# Nanobody substitutions against a bacterial DUF302 domain protein

## The two sequences

The target is a DUF302 domain-containing protein from bacteria: MSYYFSKTIDARFEEAVARTREALTLEGFGVITEIDVQKTFKSKIGVDFRPYLILGACNPAMAHEALQVEDKVGTMLPCNVVLQERAEGRVEIAAIDPVASMQAIENPGLTQKAAAVARKLQSVLERI

The binder is a nanobody of 121 residues, and the starting design is: QVQLQESGGGVVGPGGSLRLACAFSGRTSNIRVAAWFRQTPGEERDFVAAISMIKDLTSYGDFVEGRFTITRDNAKNTVNLQMNFLKPEDTADYYCAALALLEGFKYTTYWGQGTQVTVSS

The two are predicted to dock like this:
Amino acid sequence: MSYYFSKTIDARFEEAVARTREALTLEGFGVITEIDVQKTFKSKIGVDFRPYLILGACNPAMAHEALQVEDKVGTMLPCNVVLQERAEGRVEIAAIDPVASMQAIENPGLTQKAAAVARKLQSVLERI
Amino acid sequence: QVQLQESGGGVVGPGGSLRLACAFSGRTSNIRVAAWFRQTPGEERDFVAAISMIKDLTSYGDFVEGRFTITRDNAKNTVNLQMNFLKPEDTADYYCAALALLEGFKYTTYWGQGTQVTVSS
């Protein structure tokens, strides 16, 4: 079973990032963290790497509900969405499947919440 | 800069309707997505609805259950939320938000001041 949902689009990297952020906002997610992996590898270890960006997406009401049921679930938050350039003008966007990522948490109260978030992240990908 | 002002809140009985408006002023051409959120005291803001300012796309929070409709009026620089079949649990402060694209592919979110909706018997 896969731990992610993904979609590949024909776009410049910056355009793909913009479309992803707009799709996230359309589904009520805010982007609360950003990790530019390309820049990090260049600056930290001097390695040239492809454009690769991690966005931490959060729906605060859903995150709050999850934390009330499982107070250590924050180790798996926020939901990450990854963009990477597979070829010039071709970008893959992958979103975590929270149902898969939370399997280690044996808490039935989270099962329905994770499924709801998974459905919204699939909708995000459809809208990109 | 973008300024957002909500209006249309008020008191209504269960099953009633209200129409909220969010007026944009300033550099409104940079707005990519507009949205409504709601908040009750002691709770986080909850997603109500969003509309793309450039595509024909809308989305709604699960609790809406077909009762609300978000629309935009570009001539008036407004985004509206038609709320039908209101329930007591819809009582909240309703906030308009706008995702704006800035120079250098940076994004920011502007928020309005909020408008109160009260559904009471």

Residues are numbered sequentially along each chain, so nanobody numbers may differ from antibody schemes.

## The site

Every structure and every outcome here is computed, not measured, so whether any of these designs binds in reality is unknown.

The starting nanobody is modelled against a mostly helical face of the target. Target Glu14, Ala18, Arg21, Glu22, Thr25, Leu26 and Glu27 line one side; Pro60, Ala61, Lys120 and Arg127 add to it, with Gly28 in a loop. The surface mixes acidic and basic side chains with small greasy patches.

From the binder, CDR1 supplies Arg32, which pairs with target Glu22, and Val33, which sits against Glu22, Thr25 and Leu26. CDR2 lies over Leu26 and reaches Glu27 and Arg127. CDR3 brings Leu99, Phe105 and Tyr107 to the helix from Glu14 to Thr25. Framework residues contribute too: Phe47 rests on Glu27 and Gly28, while Asp62 forms a salt bridge with Lys120.

In each round, one substitution is compared with the parent, the best design so far.

## Round 1: p.Ile51Thr

Q: Binder Ile51 lies in CDR2. What does exchanging this greasy side chain for a smaller, more polar threonine do to predicted binding?

A: Predicted binding is essentially unchanged, and the starting design remains the parent. Ile51 makes only marginal contact with target Leu26, and so does Thr51. Binder Tyr107 gains a hydrogen bond to the backbone of target Ala18, with no clear benefit. The likely reason for the small effect is that so little of this side chain meets the target.

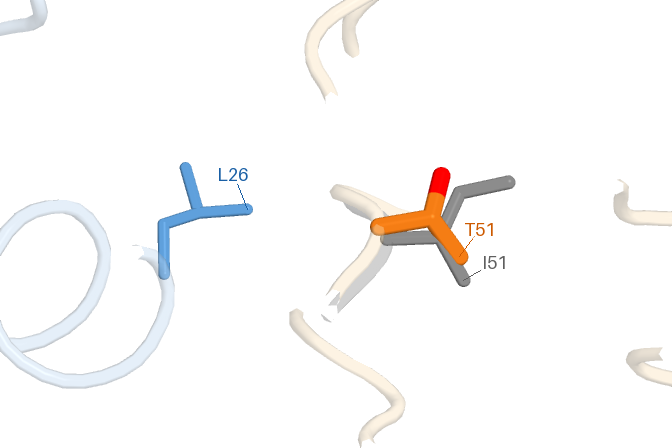
Close-up of p.Ile51Thr with target Leu26; the old side chain is gray, the new one orange and the target's residue blue. Each close-up shows one of several predicted models, with close polar atoms joined by dashes; the description keeps to bonds found in a majority of the models.

## Round 2: p.Tyr107Lys

Q: Binder Tyr107 is in CDR3. How does the design fare when this aromatic residue becomes a positively charged lysine?

A: It is a much poorer predicted binder, so the parent stays as it was. Tyr107 packs against target Ala18 and Arg21 and hydrogen-bonds to Glu22. With Lys107, the model settles on no reliable placement, so no replacement contacts can be read. A plausible cause is the new positive charge, which would be unwelcome near target Arg21.

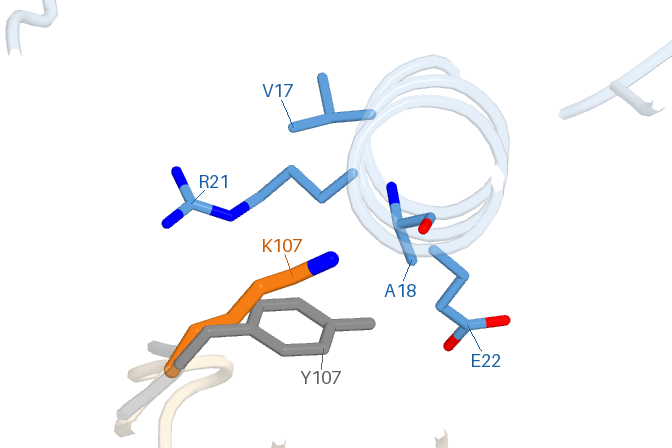
Close-up of p.Tyr107Lys, laid onto the parent's pose, with target Val17, Ala18, Arg21 and Glu22.

## Round 3: p.Tyr107Gln

Q: At the same CDR3 position, what if the replacement is glutamine, which is polar but uncharged?

A: The variant is predicted to bind worse, and the parent is kept. Gln107 still packs against target Ala18 and Arg21, but trades the hydrogen bond to Glu22 for one to the backbone of Ala18. Elsewhere, Phe105 gains contacts with Glu15 and Ala18, while Ser52 loses Leu26 and Glu44 loses His64. Glutamine offers less greasy surface than tyrosine, which may be why these gains do not compensate.

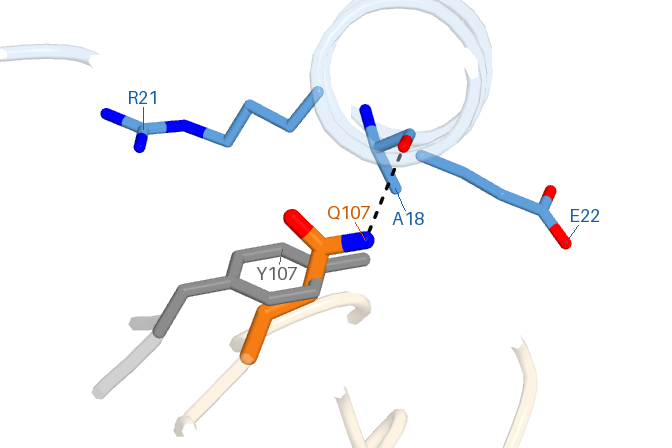
Close-up of p.Tyr107Gln with target Ala18, Arg21 and Glu22.

## Round 4: p.Arg32Ser

Q: Binder Arg32 sits in CDR1. Can a short, neutral serine take its place?

A: The substitution is predicted to destabilize the complex severely, and the parent is retained. Arg32 packs against target Glu22 and forms a salt bridge with it. Ser32 has no charge to offer that glutamate, and the variant yields no dependable pose. Losing the charge pairing is the probable reason.

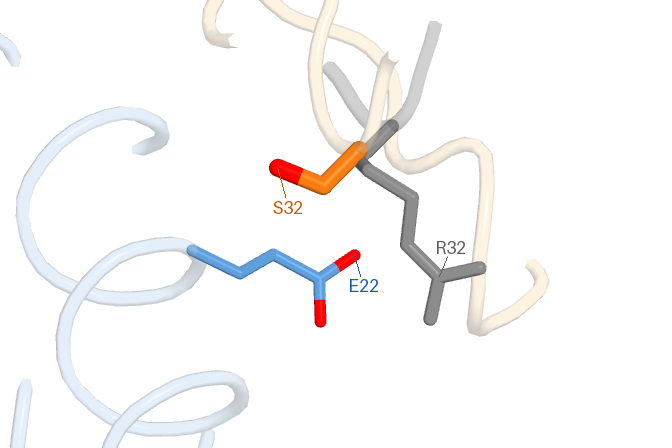
Close-up of p.Arg32Ser with target Glu22.

## Round 5: p.Phe105Met

Q: Binder Phe105 is in CDR3. Does predicted binding depend on its aromatic ring, or will a flexible, greasy methionine do?

A: The two are predicted to bind about equally well, so the parent does not change. Both Phe105 and Met105 pack against target Glu14, and no other contact shifts. Since both side chains are large and apolar, that shared character may be what matters here, more than aromaticity.

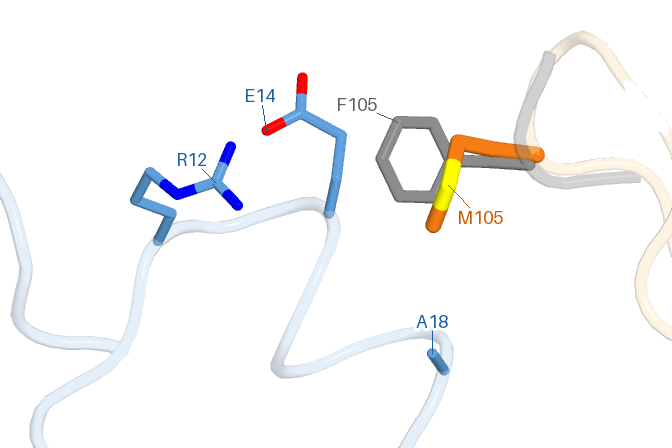
Close-up of p.Phe105Met with target Arg12, Glu14 and Ala18.

## Round 6: p.Ser59Glu

Q: Binder Ser59 belongs to CDR2. What follows from replacing this small polar residue with a longer, negatively charged glutamate?

A: Predicted binding is far weaker, and the parent carries on unaltered. The Ser59 side chain hydrogen-bonds to target Glu27 and to the backbone of Leu26. No trustworthy arrangement emerges for Glu59. Placing a negative charge beside target Glu27 would be expected to cause repulsion, which could account for the drop.

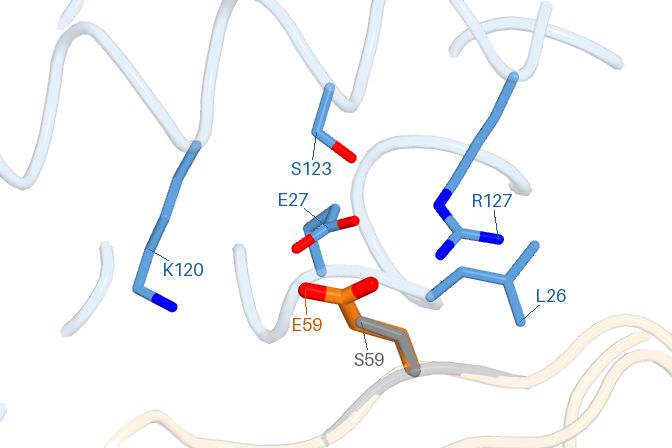
Close-up of p.Ser59Glu, laid onto the parent's pose, with target Leu26, Glu27, Lys120, Ser123 and Arg127.

## Round 7: p.Leu57Tyr

Q: Binder Leu57 is another CDR2 residue. What does a larger aromatic side chain with a hydroxyl group bring?

A: It brings no clear change in predicted binding, and the parent stands. Leu57 packs against target Leu26. Tyr57 keeps that contact, adds packing against Arg127, and hydrogen-bonds to both Glu27 and Arg127. The strain of Lys55 near target Arg19, two like charges, also disappears. However, the backbone hydrogen bond from Thr58 to Arg127 is lost, which may offset the gains.

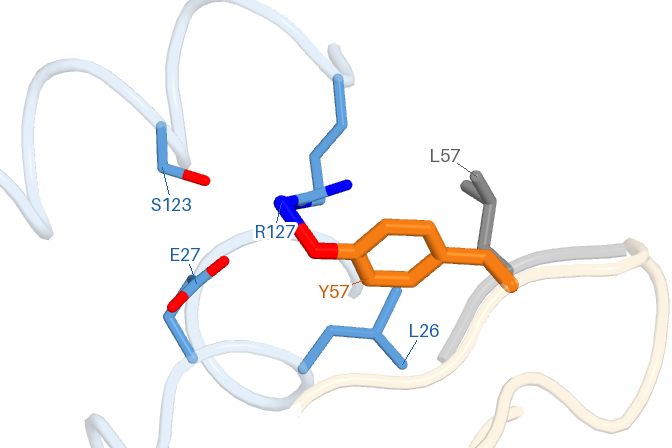
Close-up of p.Leu57Tyr with target Leu26, Glu27, Ser123 and Arg127.

## Round 8: p.Tyr107Pro

Q: Back at position 107 in CDR3, how does a compact, rigid proline perform?

A: It is a far poorer predicted binder than the parent, which is kept. The tyrosine's packing against target Ala18 and Arg21 and its hydrogen bond to Glu22 have no identifiable successors, because the model cannot place the variant with confidence. Proline's smaller side chain cannot cover the same surface or make that hydrogen bond, a likely part of the problem.

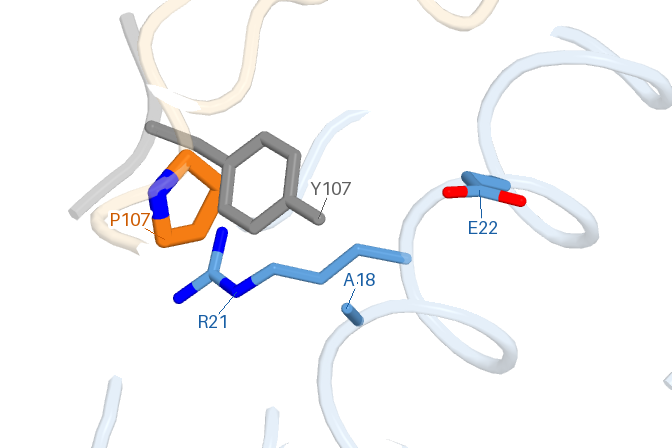
Close-up of p.Tyr107Pro with target Ala18, Arg21 and Glu22.

## Round 9: p.Thr58Tyr

Q: Binder Thr58, in CDR2, meets the target through its backbone. Does changing its side chain to a large aromatic one matter?

A: Yes: the variant is a better predicted binder and becomes the new parent. The backbone hydrogen bond to target Arg127 is the same before and after, and no new contact from the tyrosine side chain is seen. Ser59 even loses its hydrogen bond to the backbone of Leu26, keeping the one to Glu27. The contacts therefore do not explain the improvement.

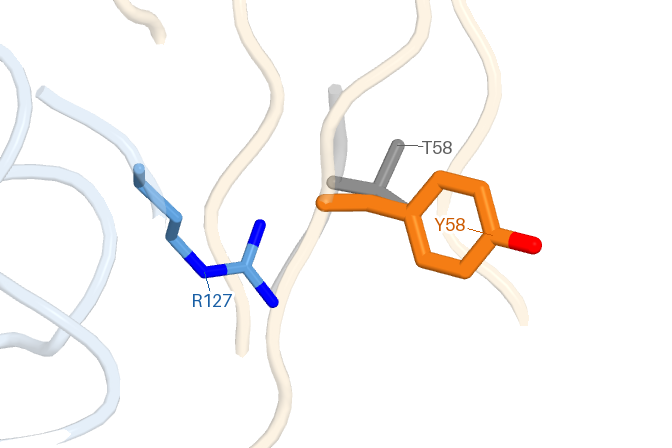
Close-up of p.Thr58Tyr with target Arg127.

## Round 10: p.Ser59Tyr

Q: With Tyr58 now in the parent, what happens if its CDR2 neighbour Ser59 also becomes tyrosine?

A: The complex is predicted to be strongly destabilized, and the Tyr58 parent remains. Ser59 hydrogen-bonds to target Glu27; Tyr59 gives no pose that can be relied on. Tyrosine is uncharged, so repulsion cannot be the explanation here. Its bulk, in a place held by a small serine, is the more likely difficulty.

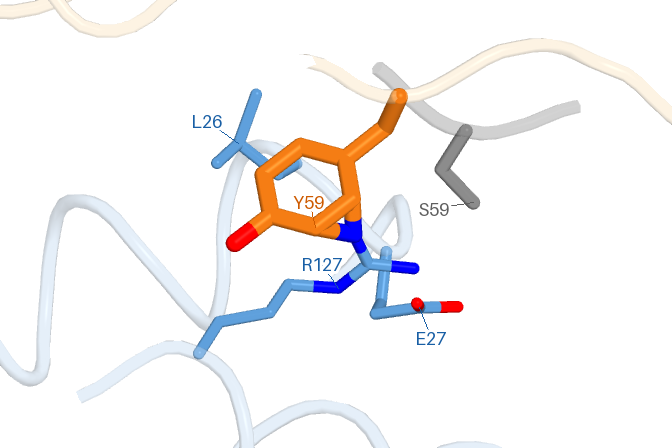
Close-up of p.Ser59Tyr with target Leu26, Glu27 and Arg127.

## Round 11: p.Phe105Tyr

Q: At CDR3 position 105, what is the effect of keeping the ring but adding a hydroxyl group?

A: The tyrosine variant is predicted to bind more weakly, so the parent is unchanged. Both Phe105 and Tyr105 pack against target Glu14, but binder Tyr107 loses its packing against Glu22. The added hydroxyl makes the side chain more polar without gaining a hydrogen bond to the target, which may explain some of the loss.

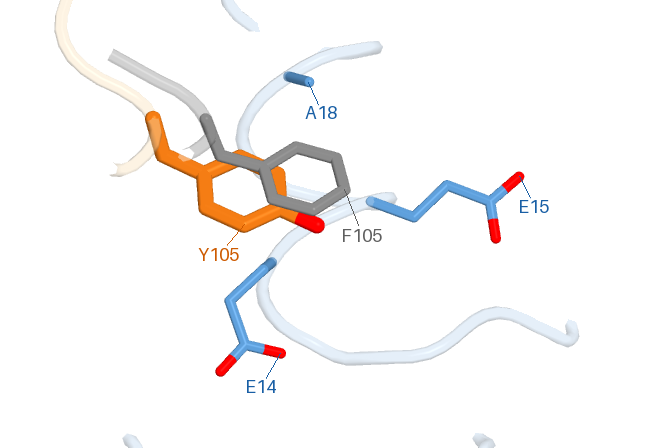
Close-up of p.Phe105Tyr with target Glu14, Glu15 and Ala18.

## Round 12: p.Tyr107Met

Q: Position 107 returns, now beside Tyr58. How does a greasy, flexible methionine compare with tyrosine?

A: Methionine is predicted to stabilize the complex, and this design becomes the parent. Tyr107 packs against target Ala18, Arg21 and Glu22 and hydrogen-bonds to Glu22. Met107 keeps all three packing contacts but gives up the hydrogen bond. Phe105 gains contact with Glu15, while Ser52 loses Leu26. Methionine's apolar surface seems to suit this spot well enough that the hydrogen bond is not essential.

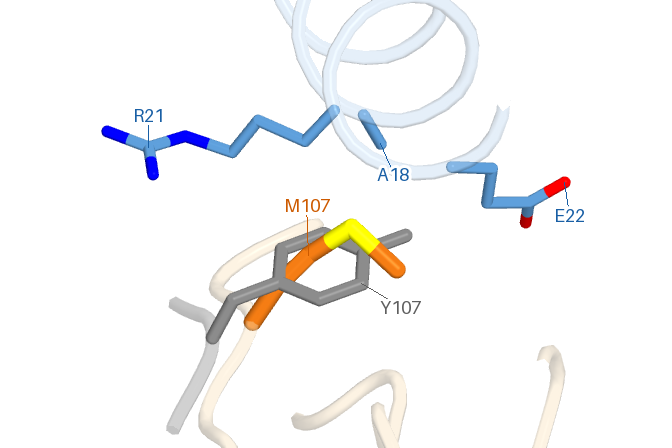
Close-up of p.Tyr107Met with target Ala18, Arg21 and Glu22.

## Round 13: p.Phe105Gly

Q: In the parent with Tyr58 and Met107, what if Phe105 is cut back to glycine?

A: Predicted binding is weaker, and the parent holds. Phe105 now packs against target Glu14, Glu15 and Ala18, whereas Gly105 has no lasting contact with the target. Ser52 regains Leu26, but Lys55 again sits near the like-charged Arg19. The simplest reading is that glycine has no side chain with which to cover this surface.

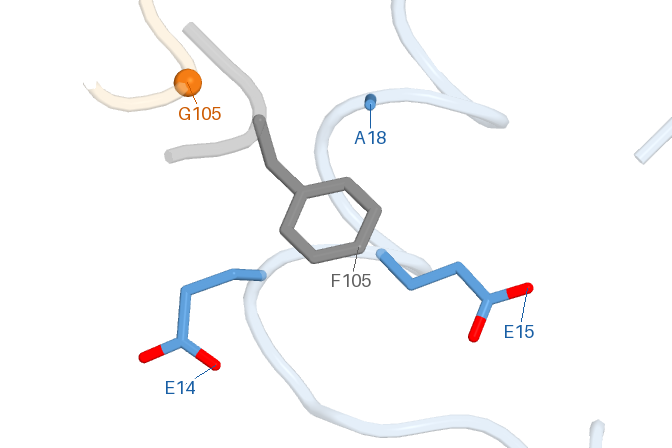
Close-up of p.Phe105Gly with target Glu14, Glu15 and Ala18.

## Round 14: p.Ser59Glu

Q: Glutamate at CDR2 position 59 is tried again, this time alongside Tyr58 and Met107. Does the new setting alter its effect?

A: No: it is again predicted to bind much worse, and the parent is retained. Ser59 hydrogen-bonds to target Glu27, and Glu59 once more lacks a credible pose. Negative charge close to Glu27 remains the likely objection, whatever the residues at 58 and 107.

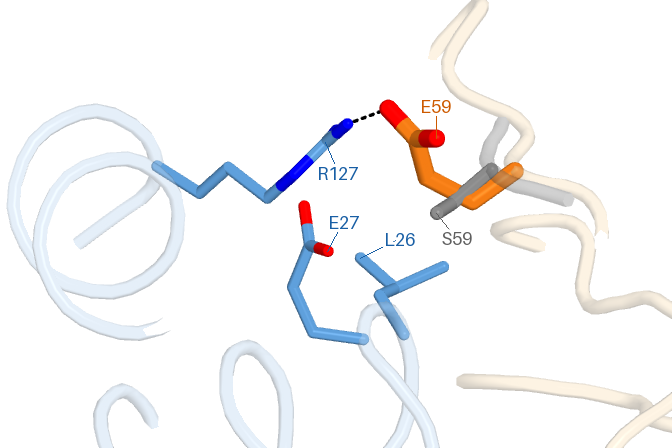
Close-up of p.Ser59Glu with target Leu26, Glu27 and Arg127.

## Round 15: p.Ala50Tyr

Q: Binder Ala50 is a small CDR2 residue. Can a bulky tyrosine stand in for it?

A: The variant is a drastically poorer predicted binder, and the parent is not replaced. Ala50 packs against target Leu26, whereas Tyr50 leaves the model without a pose worth trusting. Too much bulk in a position filled by alanine is the probable cause.

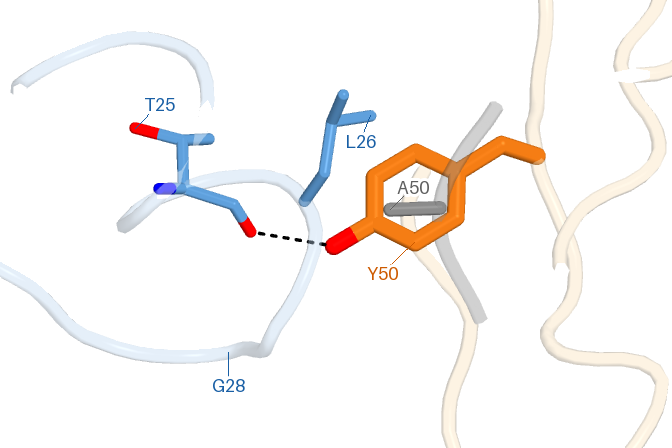
Close-up of p.Ala50Tyr with target Thr25, Leu26 and Gly28.

## The final design

The best design carries p.Thr58Tyr and p.Tyr107Met. It is a far better predicted binder than the starting nanobody, though its modelled interface earns only moderate confidence. Its sequence is: QVQLQESGGGVVGPGGSLRLACAFSGRTSNIRVAAWFRQTPGEERDFVAAISMIKDLYSYGDFVEGRFTITRDNAKNTVNLQMNFLKPEDTADYYCAALALLEGFKMTTYWGQGTQVTVSS

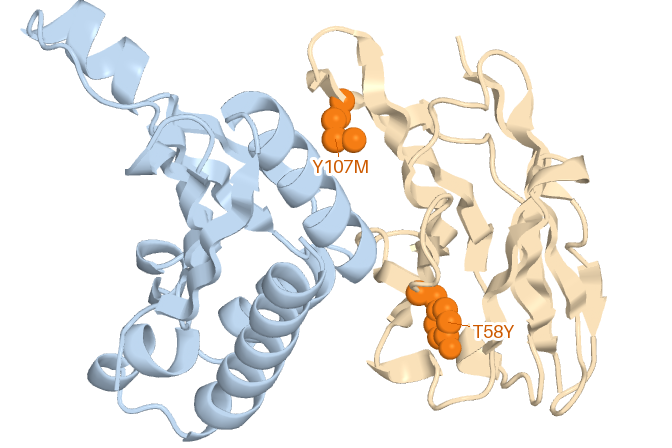
The whole final complex, with the target pale blue, the binder pale orange, and the side chains that differ from the start shown as orange spheres.

## What this target wants from a binder

The predictions favor a positive charge at binder position 32, where arginine pairs with target Glu22; serine, the only alternative tried, fares far worse. At 107 they favor an apolar side chain able to cover Ala18, Arg21 and Glu22. Methionine does best, glutamine loses ground, and lysine and proline lose far more. At 105, a large apolar residue is favored: phenylalanine and methionine are about equal, while tyrosine and glycine are worse.

In CDR2, position 59 appears to need something small and polar beside Glu27, and both glutamate and tyrosine are best avoided. Position 50 seems to call for a small residue against Leu26, though only tyrosine tests this. Tyrosine at 58 is favored for reasons the contacts do not reveal. Positions 51 and 57 tolerate the one change tried at each.

Val33, Leu99, Phe47 and Asp62 also touch the target in the final model, but none was varied, so their importance is inferred from contacts alone.